# Mutating a minibinder against a RES domain protein

The binder covers a mostly helical patch on a RES domain-containing protein from Alphaproteobacteria. The patch mixes nonpolar side chains, including a leucine and a phenylalanine, with acidic and basic ones.

Target sequence: MGSSGRVHDRAILDALEAADVVSFSQTVWRITRSGRDPIRGSAADGRWSPGGTVEVLYTSSLEREGALAEIGFRLSLEPVWPSRIAHEIHEIGVQAQRTLHLADMASLGPLGIDVSRYTSFDYTATQAVAAAAHFLEFDGLIVPSARHQSQNLVIFMDRDAAGTLDVRASEAVDWNAWRQGRIV

The starting minibinder, 65 residues long: SEFTKEFISQNKDAARKEGAGMNRREKRKMIRKYLDAFKKKQGIDDETLQEYMDAVNETYAVITQ

Co-folded model of the target and the binder:
Amino acid sequence: MGSSGRVHDRAILDALEAADVVSFSQTVWRITRSGRDPIRGSAADGRWSPGGTVEVLYTSSLEREGALAEIGFRLSLEPVWPSRIAHEIHEIGVQAQRTLHLADMASLGPLGIDVSRYTSFDYTATQAVAAAAHFLEFDGLIVPSARHQSQNLVIFMDRDAAGTLDVRASEAVDWNAWRQGRIV
Amino acid sequence: SEFTKEFISQNKDAARKEGAGMNRREKRKMIRKYLDAFKKKQGIDDETLQEYMDAVNETYAVITQ
């Protein structure tokens, strides 16, 4: 057997090929501003963006409270709570045949993700993993939420799973009630 | 890249022949096998992830035209 040197970045591909792959068929919760298309992806550089022009459906929590916690956190970063912005929470059906299951923090370290910095806004490592996952033609990822004890589904909008997205219900978010519940 | 051009030049005919009848995922896996073997033969192990992925994508485009 000849000497084997592995390129650092190659190890991500090997690890993803050994990772758990699941067929996902469940309801997720996603929050948008009122009047926005709840299943419109974004090419913005989010935590799990594969880069380029690939659009991603972000902030699709497997738990209703997970979706609220993620958006509520973003809103709490403003100097003044943006009470004039209305949001809706949507229940969305999803079918994703090949989804990487990376749902616990122990799964992330071997991929080069520093778990102690997972809640930061430095997305370099997670974006490299997303790029590799997209290259391997997965539909998406199930990953830990940075803000709640729940899991998020990330869907690559150029994969077949995007066509399965089915908005089942939508309702206005009462942020005042949510914020008061967290104080109690 | 120069490496990718050399790889394609040496392997495209064999890859096209072996890939006949394969679906997209199967063809891409086959290309990765060829690329890994070529790199091992050349003693190359210092490419970036992006360079590796680009080489596979470019080769796929060549053998499917």

Its second helix presents charged side chains to the target's Arg10, Glu17 and Glu137, while its third rests against the target's Leu13, Ala131 and Phe135. All structures and binding outcomes here are computational predictions, with no assay behind them.

Each round mutates the parent, meaning the best binder so far. Mutated positions always belong to the binder.

## Arginine 28 to lysine, glutamate 47 to valine

With these mutations, binding is expected to increase over the starting design. In helix 2, Lys28 keeps arginine's hydrogen bond to the target's Phe135 backbone and its salt bridge to Glu137. In the loop, Val47 grazes the target's Val7 and Asp9, where glutamate makes no lasting contact. Removing an acid near Asp9 may help, but neither mutation is tested alone. Both carry forward.

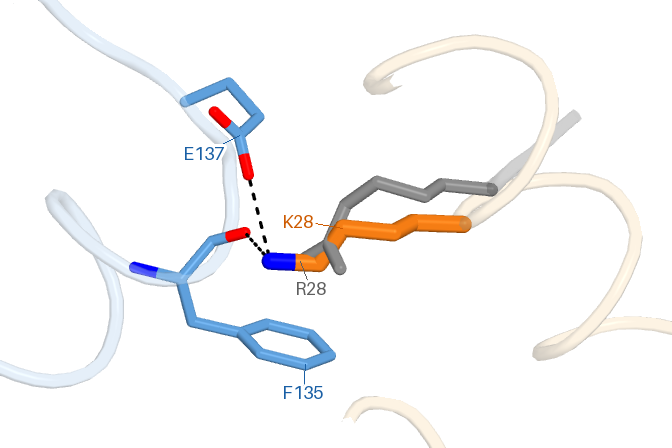
Arginine 28 to lysine beside Phe135 and Glu137, with the old side chain gray, the new one orange and target residues blue. Here and below, any dashes link polar atoms that lie close in one sampled model; the discussion ignores those that don't recur across predictions.

## Arginine 24 to lysine, asparagine 57 to aspartate

For this pair, predicted binding is higher. Lys24, in helix 2, retains the salt bridge to the target's Glu137 without arginine's close approach to the target's Arg159, which may ease repulsion. Asp57, in helix 3, lies against the target's Phe135 just as asparagine does. Both join the parent.

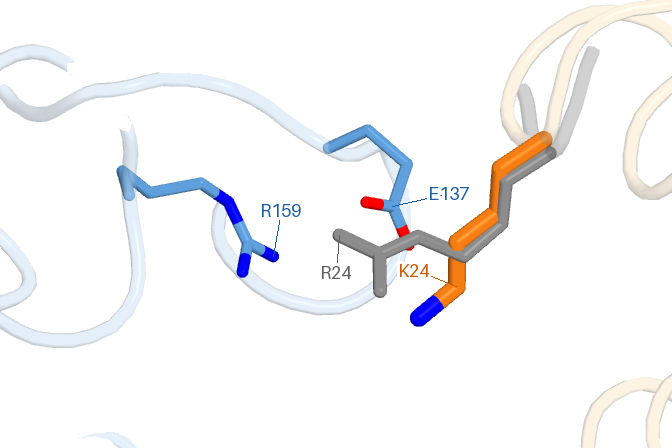
Arginine 24 to lysine, with the target's Glu137 and Arg159.

## Tyrosine 52 to arginine

Computed binding is far weaker, and no reliable bound arrangement emerges. The parent's tyrosine, in helix 3, covers the target's Asp9, Arg10 and Leu13. Arginine probably sacrifices that aromatic packing while bringing positive charge beside Arg10. Tyrosine stays.

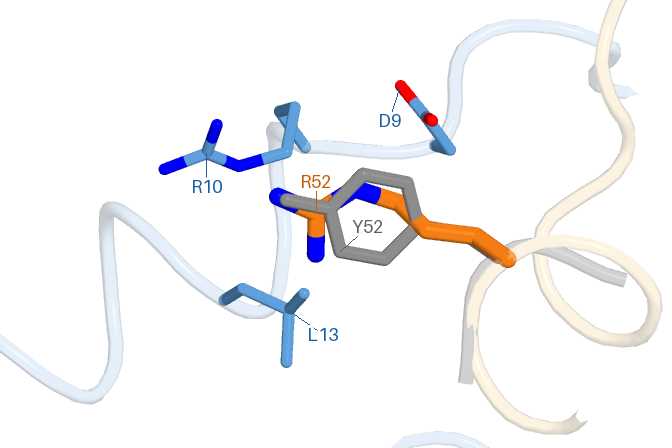
Tyrosine 52 to arginine, overlaid on the parent's pose near the target's Asp9, Arg10 and Leu13.

## Glutamine 10 to lysine, methionine 53 to isoleucine

Binding is expected to decrease, so neither mutation is kept. Position 10, in helix 1, stays off the target. In helix 3, Met53 reaches the target's Ala131 and Phe135, whereas isoleucine reaches only Phe135. A shorter, branched side chain may fill this spot less well.

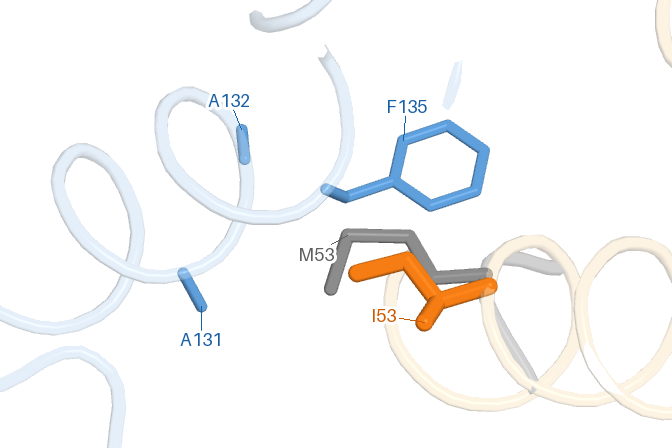
Methionine 53 to isoleucine, with the target's Ala131, Ala132 and Phe135.

## Arginine 25 to asparagine, methionine 53 to glutamine

Predicted binding is much lower, and the binder cannot be placed with confidence. The parent's Arg25, in helix 2, leans on the target's Glu137 and, despite their like charges, Arg98. Shortening it could cost those contacts, while glutamine brings a polar amide to methionine's nonpolar site. The parent stands.

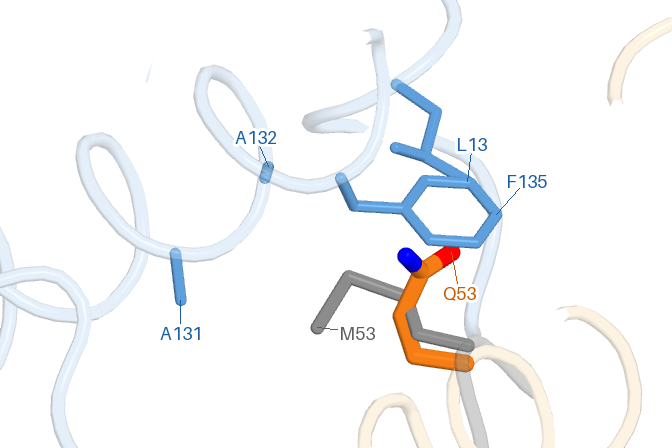
Methionine 53 to glutamine, overlaid on the parent's pose near the target's Leu13, Ala131 and Phe135.

## Lysine 28 to glutamate, lysine 39 to glutamate

The computation gives far weaker binding and no dependable complex. In the parent, these helix 2 lysines pair with the target's Glu137 and Asp9, respectively. Reversing their charges presumably turns attraction into repulsion, though each one's share is unknown. Both mutations are dropped.

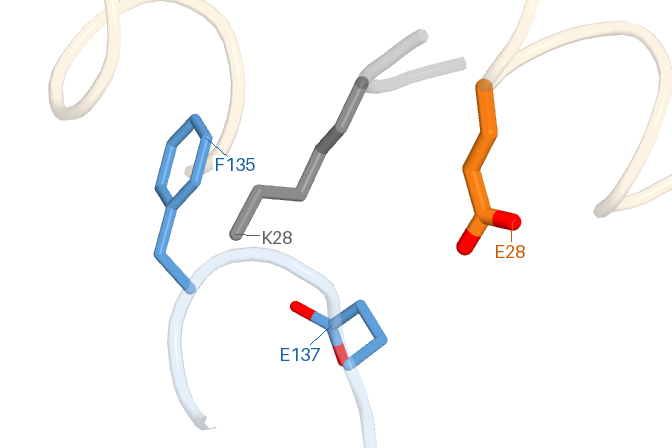
Lysine 28 to glutamate, overlaid on the parent's pose near the target's Phe135 and Glu137.

## Lysine 39 to leucine

Binding is expected to increase, and Leu39 enters the parent. The salt bridge to the target's Asp9 gives way to a glancing contact with Arg10. Meanwhile, the binder's Leu49 gains contact with Arg10, and its Tyr52 leaves Asp9. The bridge appears dispensable, although these small shifts do not clearly explain the gain.

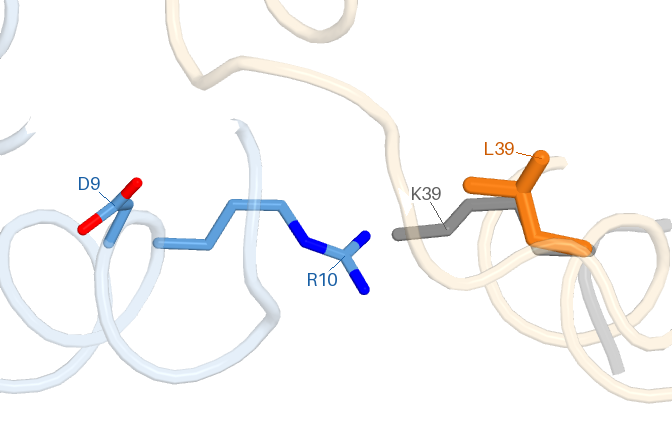
Lysine 39 to leucine, with the target's Asp9 and Arg10.

## Methionine 53 to lysine

Predicted binding is much lower, with no trustworthy placement of the binder. Lysine is long and flexible like methionine, but its charged tip probably suits the target's nonpolar Ala131 and Phe135 poorly. This mutation comes alone, so the loss traces to position 53. Methionine stays.

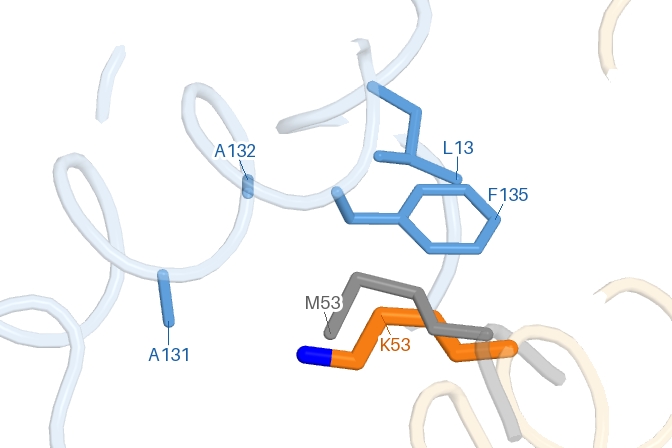
Methionine 53 to lysine, with the target's Leu13, Ala131 and Phe135.

## Lysine 24 to histidine

Computed binding is far weaker, so lysine remains. A hydrogen bond replaces its packing and salt bridge with the target's Glu137. Histidine is shorter and mostly uncharged at neutral pH, which likely makes it a poorer partner for a carboxylate.

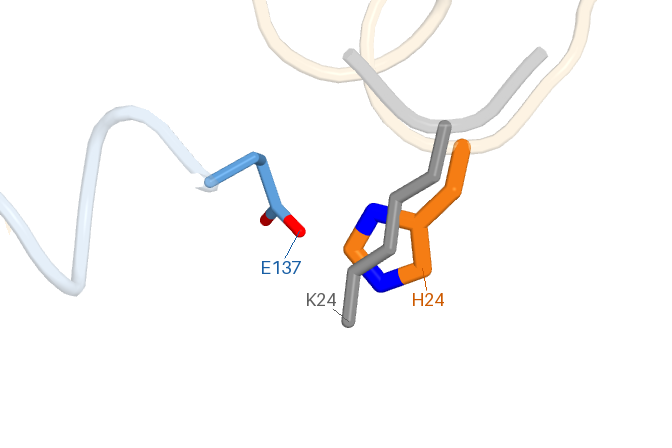
Lysine 24 to histidine, with the target's Glu137.

## Lysine 24 to glycine, aspartate 36 to glutamate

Binding is expected to fall below the parent's, and neither mutation is kept. Glycine loses contact with the target's Glu137 and may loosen helix 2. Further along that helix, Glu36 preserves the salt bridge to the target's Arg10. Position 24 is the likelier cause, though the contacts do not explain why histidine there fares worse than this pair.

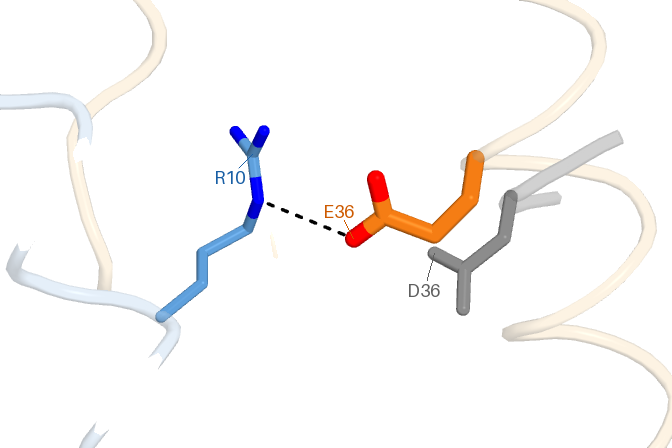
Aspartate 36 to glutamate, with the target's Arg10.

## Serine 1 to methionine, asparagine 11 to phenylalanine

For this pair, predicted binding is lower, and the parent stands. Neither position, at the amino terminus or in helix 1, holds a contact with the target before or after. The binder's Arg32 loses touch with the target's Leu13, but how the mutations would cause that is unclear.

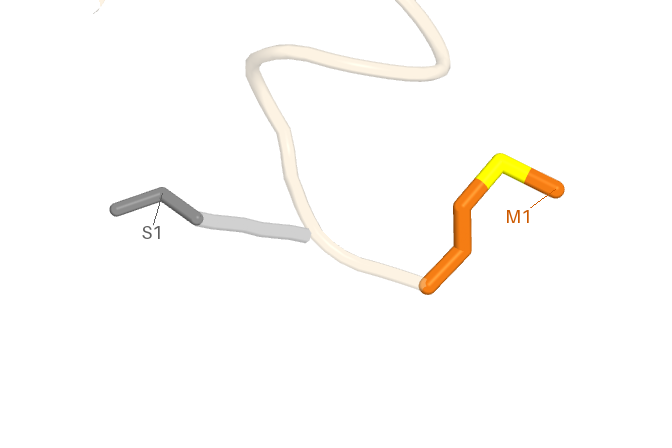
Serine 1 to methionine, with the parent overlaid on the new pose and no target residue near enough to draw.

## Aspartate 46 to leucine

Computed binding is essentially unaltered, so the parent is retained. This loop position trades a faint contact with the target's Arg6 for one with Gly5, and the binder's Leu49 slips off the target's Arg10. Leucine probably finds little to bury against at this edge.

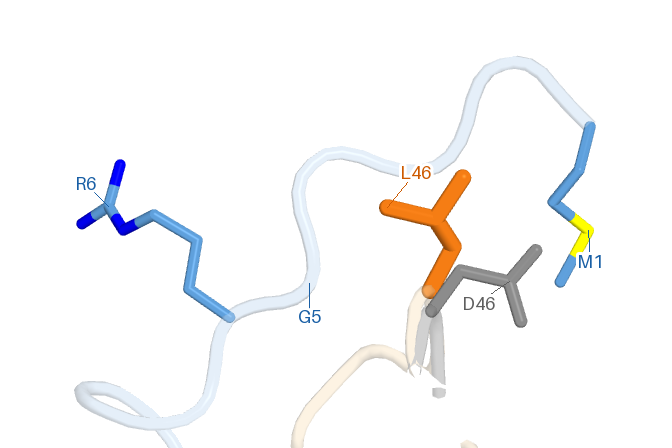
Aspartate 46 to leucine, with the target's Met1, Gly5 and Arg6.

## Lysine 24 to histidine, tyrosine 52 to glutamate

Binding is expected to drop sharply, and both mutations are discarded. His24 again offers the target's Glu137 only a hydrogen bond. Glu52 still meets the target's Arg10 and Leu13 and adds a salt bridge to Arg10, while the binder's Arg32 loses its bridge to the target's Glu17. Histidine alone already brings a large predicted loss, so we learn only that glutamate does not rescue it.

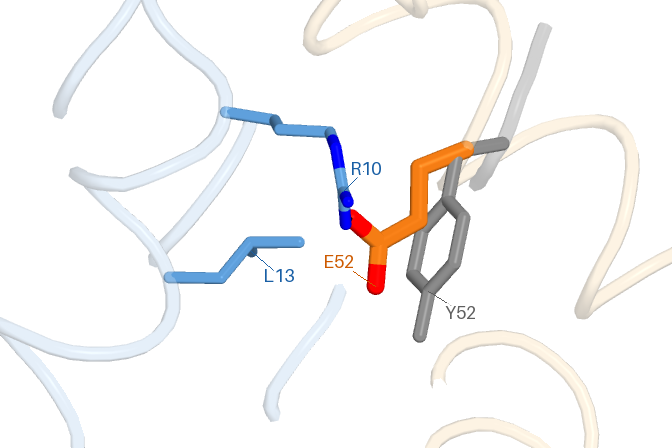
Tyrosine 52 to glutamate, with the target's Arg10 and Leu13.

## Arginine 25 to aspartate, valine 47 to glutamine

Predicted binding is much lower, without a credible bound structure. Aspartate could complement the target's Arg98, but it lacks arginine's reach and may repel the target's Glu137. The parent's Val47 only brushes the target's Arg6, so suspicion falls on position 25, without proof. Neither mutation carries forward.

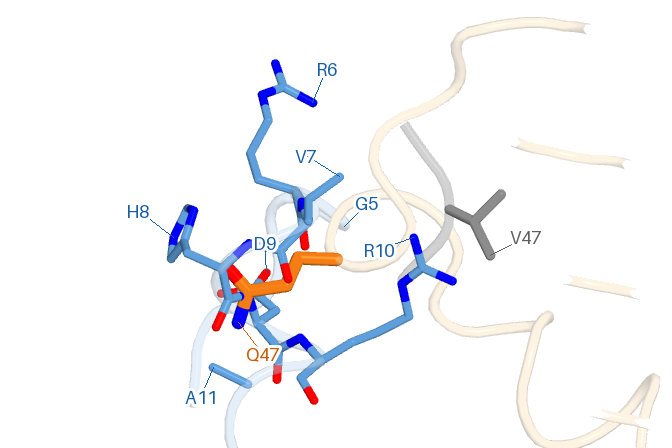
Valine 47 to glutamine, overlaid on the parent's pose beside the target's Gly5 through Ala11.

## Lysine 24 to asparagine, aspartate 45 to asparagine

The computation gives weaker binding, so the parent stays. Short, neutral Asn24 no longer engages the target's Glu137. In the loop, position 45 goes from skimming the target's Gly5, Arg6 and Val7 to skimming Val7 alone. The lost salt bridge to Glu137 is the more plausible cause.

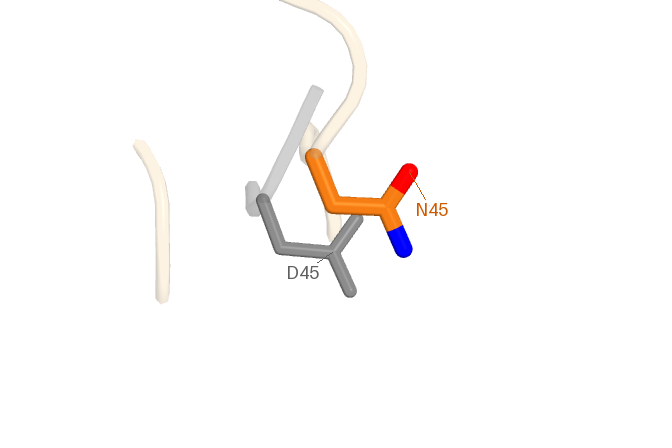
Aspartate 45 to asparagine, with no target residue near enough to draw.

## Lysine 28 to arginine, valine 47 to isoleucine

Binding is expected to decrease greatly, and the pair is dropped. Arg28 keeps the hydrogen bond to the target's Phe135 and the salt bridge to Glu137. However, the binder's positions 25 and 28 stop nestling against Glu137, and its Lys24 loses its bridge there. Ile47 adds light contacts with the target's Asp9 and Arg10. The bulkier arginine may disturb its neighbors, although isoleucine could also contribute.

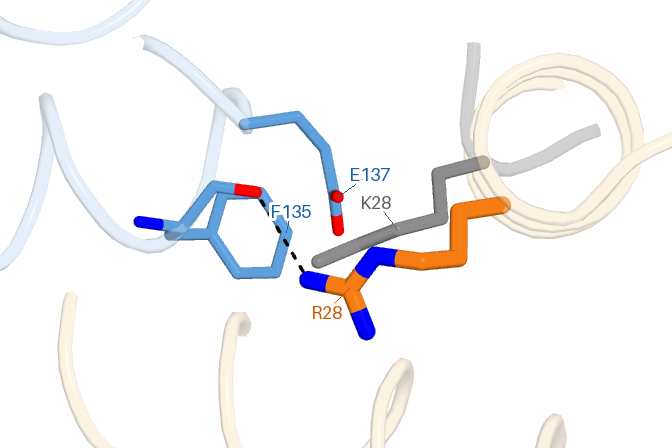
Lysine 28 to arginine, with the target's Phe135 and Glu137.

## Aspartate 36 to arginine

Predicted binding is much lower, and the binder's placement becomes uncertain. Aspartate forms a salt bridge with the target's Arg10, as glutamate also can. Arginine would instead face a like charge, which probably explains the loss. Aspartate stays.

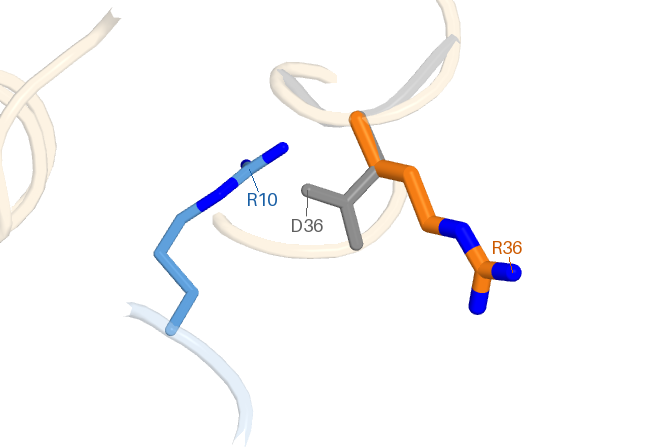
Aspartate 36 to arginine, overlaid on the parent's pose near the target's Arg10.

## Threonine 48 to histidine, methionine 53 to valine

Computed binding is weaker, so neither mutation is kept. In the binder's loop, His48 settles against the target's Arg6, which threonine does not, and Asp46 joins it. Val53, like isoleucine, keeps the target's Phe135 but misses Ala131, and the binder's Arg32 leaves the target's Leu13. The new edge contacts apparently cannot offset the lost packing.

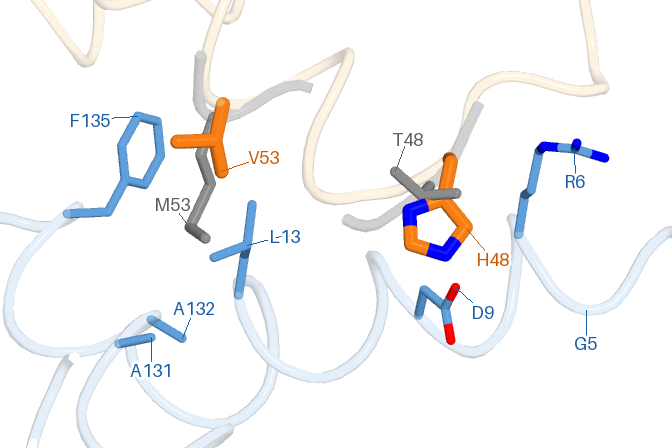
Methionine 53 to valine and threonine 48 to histidine, with target residues including Arg6, Ala131 and Phe135.

## The best design

The best design comes from the seventh round and is predicted to bind far better than the start. It carries Lys24, Lys28, Leu39, Val47 and Asp57.

Its sequence: SEFTKEFISQNKDAARKEGAGMNKREKKKMIRKYLDAFLKKQGIDDVTLQEYMDAVDETYAVITQ

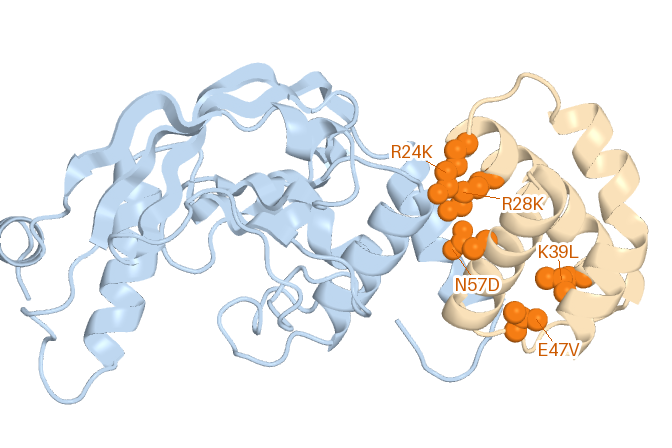
The whole final complex, with the target pale blue, the binder pale orange and side chains that differ from the start as orange spheres.

## What this target wants from a binder

Along helix 2, the predictions favor complementary charges. Lysines at 24 and 28, supported by Arg25, surround the target's Glu137, with Lys28 also bonding to the target's Phe135 backbone. Arg32 pairs with the target's Asp14 and Glu17, and an acid at 36 meets the target's Arg10.

Along helix 3, they favor nonpolar and aromatic packing: Leu49 and Tyr52 against the target's Arg10 and Leu13, and a long, unbranched methionine at 53 spanning the target's Ala131 and Phe135. The binder's Val56 and Asp57 also flank Phe135.

The predictions disfavor positive charge at 36, 52 or 53, and variants that shorten 24 or 25 or put a branched residue at 53. They do not reward every salt bridge, however: at position 39, leucine is preferred to a lysine that makes one.